The surface of the BrnT family toxin from Hyphomicrobiales that the nanobody covered was formed mainly by β-strands, together with the edge of a helix and neighbouring loops. It presented aromatic and aliphatic side chains alongside polar and charged groups. All structures and binding outcomes described here were predicted by computation, and none was measured.

Target sequence: MQHKYTWDEPKRVSNIEKHGIDFQDAVEVFSDPDALSFRSSAEHNEDRYLTIGRCNGRVITVVFTWRDEAIRLISARAARKEERQRYGP

Starting nanobody: QVQLQESGGGLVQAGGSLRLSCKASGIIVRSAPSTWYRQAPGKERELVALILPNGFTDTVDSVKGRFTISRDNVQNTVYLEMNNLKPEDTAVYYCNALIFRTSAAYWGQGTQVTVSS

Residues are numbered sequentially along each chain, rather than by an antibody scheme. All mutations were in the binder, and each variant was compared with its parent, the best design up to that point.

## S31→N

Binder S31, in CDR1, only grazed the target's own S31. The mutation S31→N was predicted to be roughly neutral for affinity, and the parent was retained. Asparagine formed no lasting contact, suggesting that this position contributed little to the interface.

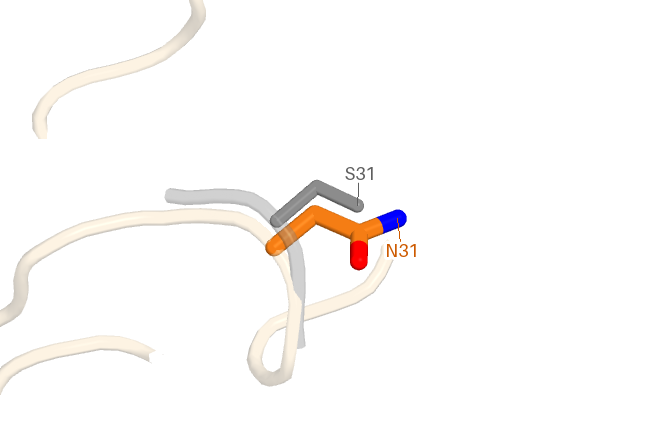
The S31→N site, with the old side chain in gray and the new in orange; target residues, blue in these close-ups, are too distant to appear here. Throughout, dashed lines are the polar contacts of just the one model drawn; some don't hold up in repeat predictions, and the text doesn't count them.

## A105→S

A105, in CDR3, lightly brushed target Q2 and K4. With A105→S, affinity was expected to increase, and this variant became the parent. Serine rested against target K4, while binder framework residue R45 gained a salt bridge to target E69. The benefit may therefore have been partly indirect.

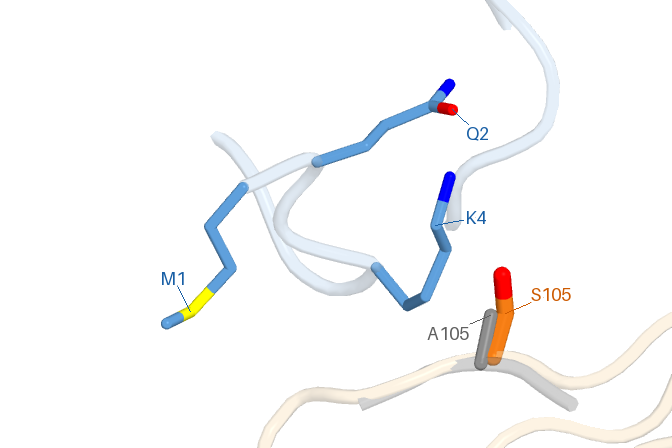
A105→S beside target M1, Q2 and K4.

## N54→Y

N54, in CDR2, lay against target P33 and A35, and hydrogen-bonded to target S37 and the A35 backbone. N54→Y was judged a large loss for predicted binding and was discarded. No reliable bound arrangement emerged. The bulky ring probably could not reproduce the hydrogen bonds of the compact amide.

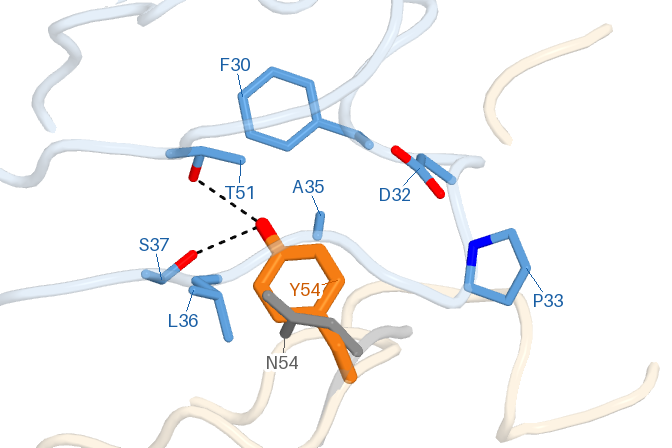
N54→Y with target F30, P33, A35 and S37.

## F56→T

The ring of F56, in CDR2, covered target S37, F38 and Y49. Against the parent, the F56→T variant was computed to bind far more weakly and was set aside. Its position on the target was uncertain, but threonine was presumably too small to replace a broad aromatic face.

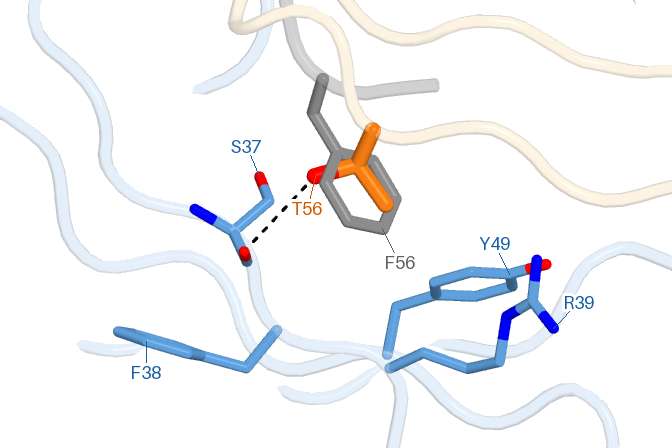
F56→T with target S37, F38, R39 and Y49.

## F56→Y

F56→Y added a hydroxyl to the same ring, which lay over target S37, F38 and Y49. Predicted binding was weaker than the parent's, so phenylalanine stayed. Tyrosine preserved the packing and added a hydrogen bond to the backbone of target R39. The contacts did not explain the decline, although the cost of stripping water from the hydroxyl may have outweighed the new bond.

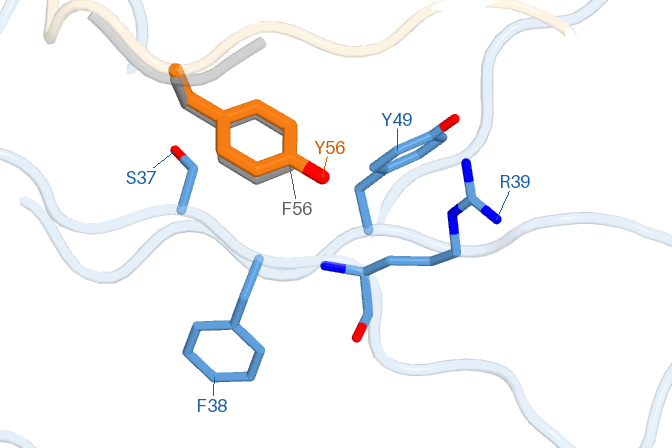
F56→Y with target S37, F38, R39 and Y49.

## L98→Y

L98, in CDR3, sat against target K4, W66 and I71. The L98→Y variant was predicted to bind much less strongly than the parent and was dropped. It could not be placed on the target with confidence, possibly because a rigid ring did not fit the space leucine had occupied.

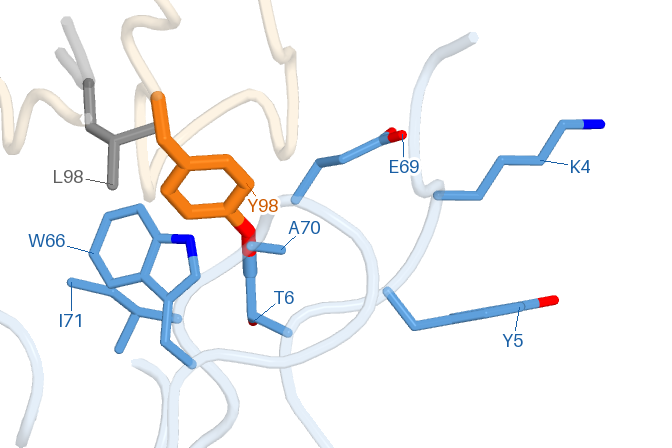
L98→Y among target K4, Y5, W66 and I71.

## P33→Y

Binder P33, in CDR1, contacted target I71. P33→Y was classed as lowering predicted affinity and was not kept. Tyrosine reached target W66 as well as I71, but binder L50, P53 and N54 lost their packing against target W66, F30 and P33, respectively. The large ring appeared to gain contact at the expense of CDR2.

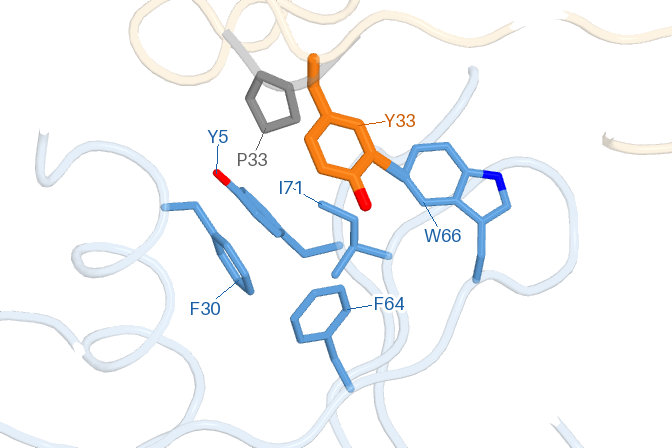
P33→Y with target Y5, F30, F64, W66 and I71.

## F100→P

F100, in CDR3, leaned on V27 and E28 of the target helix. Following F100→P, affinity was expected to rise, and the mutation was carried forward. Proline lay against target Y5 and F30 instead. Its ring probably suited these aromatic neighbours, and its restricted backbone may have steadied the loop.

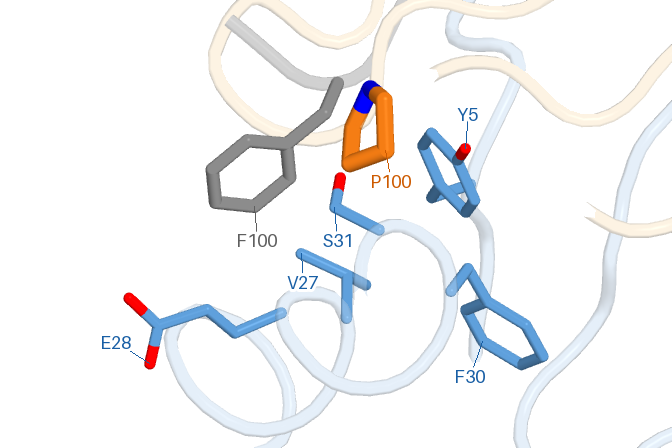
F100→P with target Y5, V27, E28, F30 and S31.

## L52→I

L52, in CDR2, made only glancing contact with target S37, T51, F64 and W66. L52→I proved a severe setback for modelled binding and was rejected. No dependable complex was obtained. Such light contacts offered little explanation, though branching nearer the backbone may have disturbed the loop that carried N54 and F56.

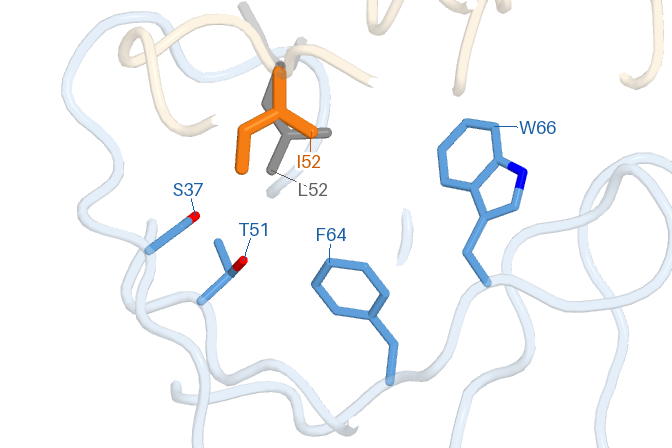
L52→I with target S37, T51, F64 and W66.

## T35→D

T35, in CDR1, rested on target W66. Relative to the parent, the T35→D variant was predicted to bind far more weakly, and threonine was retained. Aspartate still touched target W66, hydrogen-bonded to it and formed a salt bridge with target K4. These bonds may have failed to repay the cost of burying a charge beside the tryptophan.

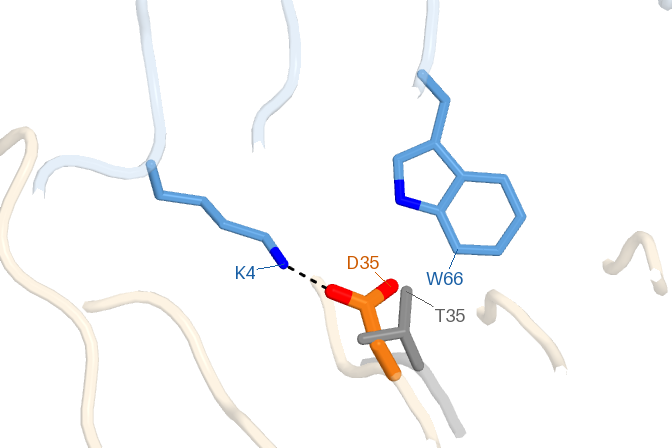
T35→D with target K4 and W66.

## P33→I

P33→I replaced the CDR1 proline that touched target I71. Computed binding was far stronger than the parent's, and the variant took its place. Isoleucine packed against target F30, W66 and I71. Binder L50 gained contact with target Y49, and CDR3 engaged target Y5 through S103 and a backbone hydrogen bond from P100. Binder P53, N54 and L98 gave up their packing on target F30, P33 and W66, respectively. A branched aliphatic side chain apparently filled this hydrophobic patch better than either proline or the larger tyrosine.

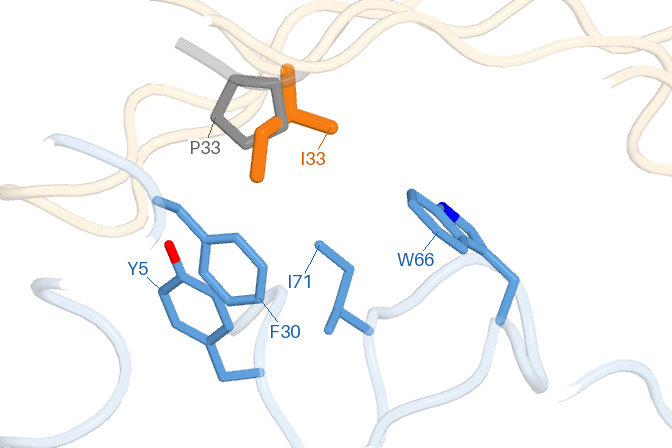
P33→I with target Y5, F30, W66 and I71.

## L50→I

L50, in CDR2, lay against target Y49 and W66. The L50→I variant was expected to bind about as strongly as the parent, which remained unchanged. Isoleucine kept both contacts, suggesting that hydrophobic bulk mattered more here than the position of the branch.

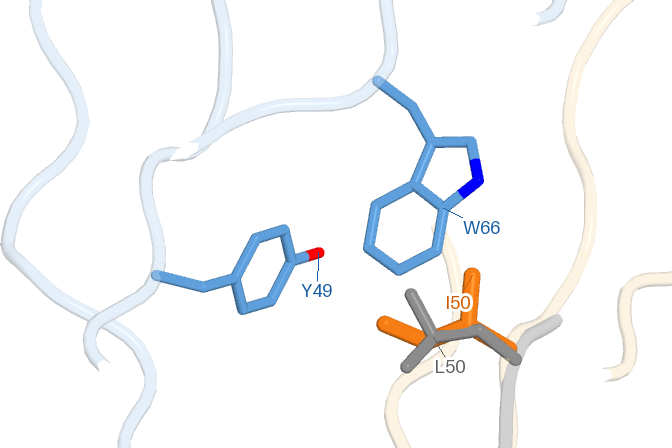
L50→I with target Y49 and W66.

## F56→L

In the current parent, F56 spanned target S37, F38, R39 and Y49. F56→L was predicted to reduce affinity sharply and was not adopted. Leucine reached only target S37 and F38. Binder I33 and N54 lost packing on target I71 and A35, and binder D61 lost its salt bridge to target R39. New hydrogen bonds, from binder Y37 to target W66 and from the binder R101 backbone to target S31, evidently did not compensate. Since tyrosine had cost less than threonine or leucine, the site seemed to require a flat aromatic ring.

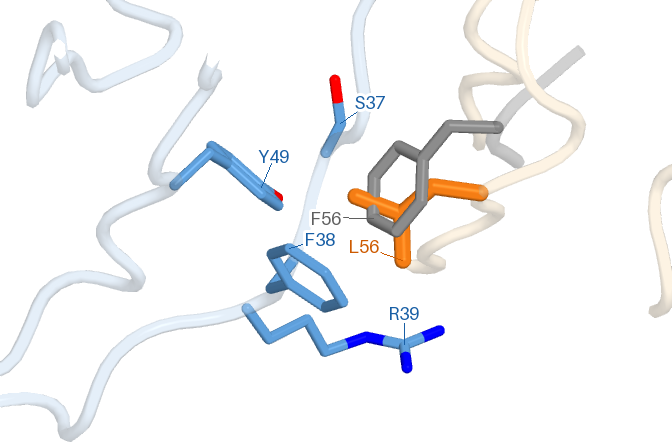
F56→L with target S37, F38, R39 and Y49.

## L98→M

L98 now contacted target K4 and Y5. With L98→M, predicted affinity stayed about level, and leucine was kept. Methionine touched the same residues. Taken with the tyrosine result, this suggested room for a flexible nonpolar chain but not a bulky ring.

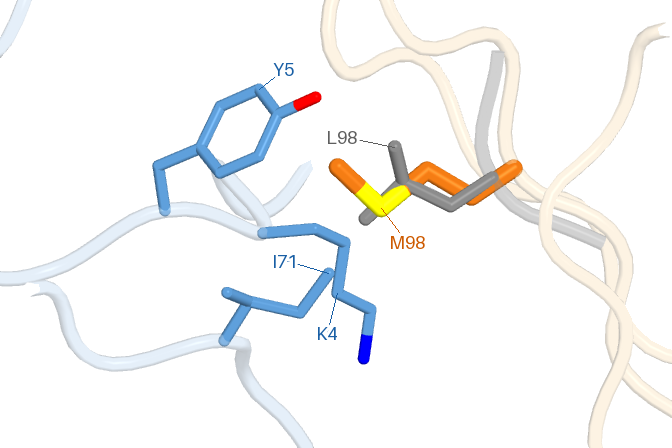
L98→M with target K4, Y5 and I71.

## D58→P

D58, in CDR2, formed a salt bridge with target R39 and both packed against and hydrogen-bonded to target Y49, although it lay near the like charge of target D47. D58→P was a heavy loss for predicted binding and was discarded. Proline retained only the packing on target Y49. Binder L52, P53 and N54 gained contacts around target F30 and P33, while binder I33, L50 and F56 lost those with target W66, Y49 and R39, respectively. Losing the polar bonds probably outweighed any relief of charge repulsion, and proline may also have distorted the backbone.

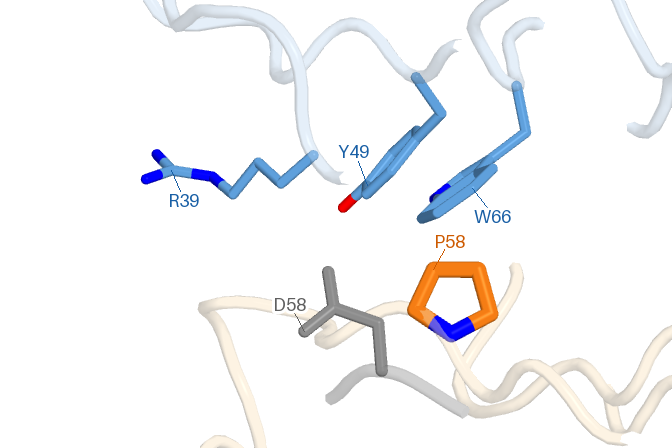
D58→P with target R39, Y49 and W66.

## N54→K

N54 packed on target A35 and hydrogen-bonded to its backbone and to target S37. The N54→K variant was modelled as binding more weakly than the parent, and asparagine remained. Lysine merely skimmed target residues P33 to L36, although the binder R101 backbone gained a hydrogen bond to target S31. As with tyrosine, a longer side chain appeared unable to replace the short amide's bonds.

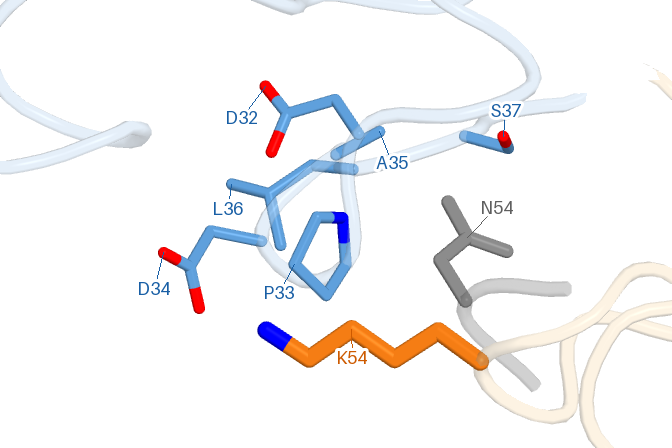
N54→K with target P33, D34, A35, L36 and S37.

## The final design and the target's preferences

The best design carried P33→I + F100→P + A105→S. It was predicted to bind far better than the starting nanobody, with a confidently modelled interface.

Final nanobody: QVQLQESGGGLVQAGGSLRLSCKASGIIVRSAISTWYRQAPGKERELVALILPNGFTDTVDSVKGRFTISRDNVQNTVYLEMNNLKPEDTAVYYCNALIPRTSASYWGQGTQVTVSS

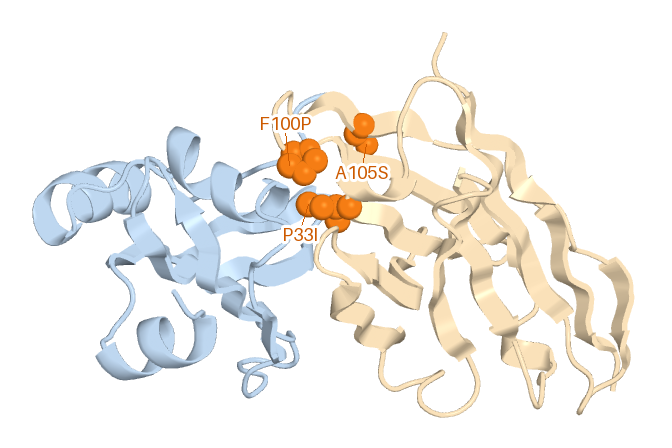
The final complex, with the target in pale blue, the binder in pale orange and the side chains that differ from the start as orange spheres.

The predictions favored close nonpolar packing on target F30, W66 and I71, best supplied by isoleucine at binder position 33. Around target W66 they favored uncharged threonine at binder position 35, leucine at 52, and either leucine or isoleucine at 50. Along target A35 to R39 and Y49, the preferred binder residues were a short hydrogen-bonding amide at 54, phenylalanine at 56 and aspartate at 58. Near target K4 and Y5, they were leucine or methionine at 98, proline at 100 and serine at 105.

The predictions disfavored tyrosine at binder positions 33, 54, 56 and 98, smaller side chains at 56, a negative charge at 35, lysine at 54, isoleucine at 52 and proline at 58. An added hydrogen bond or salt bridge did not by itself secure stronger predicted binding; on this surface, the size and shape of each side chain appeared to matter at least as much.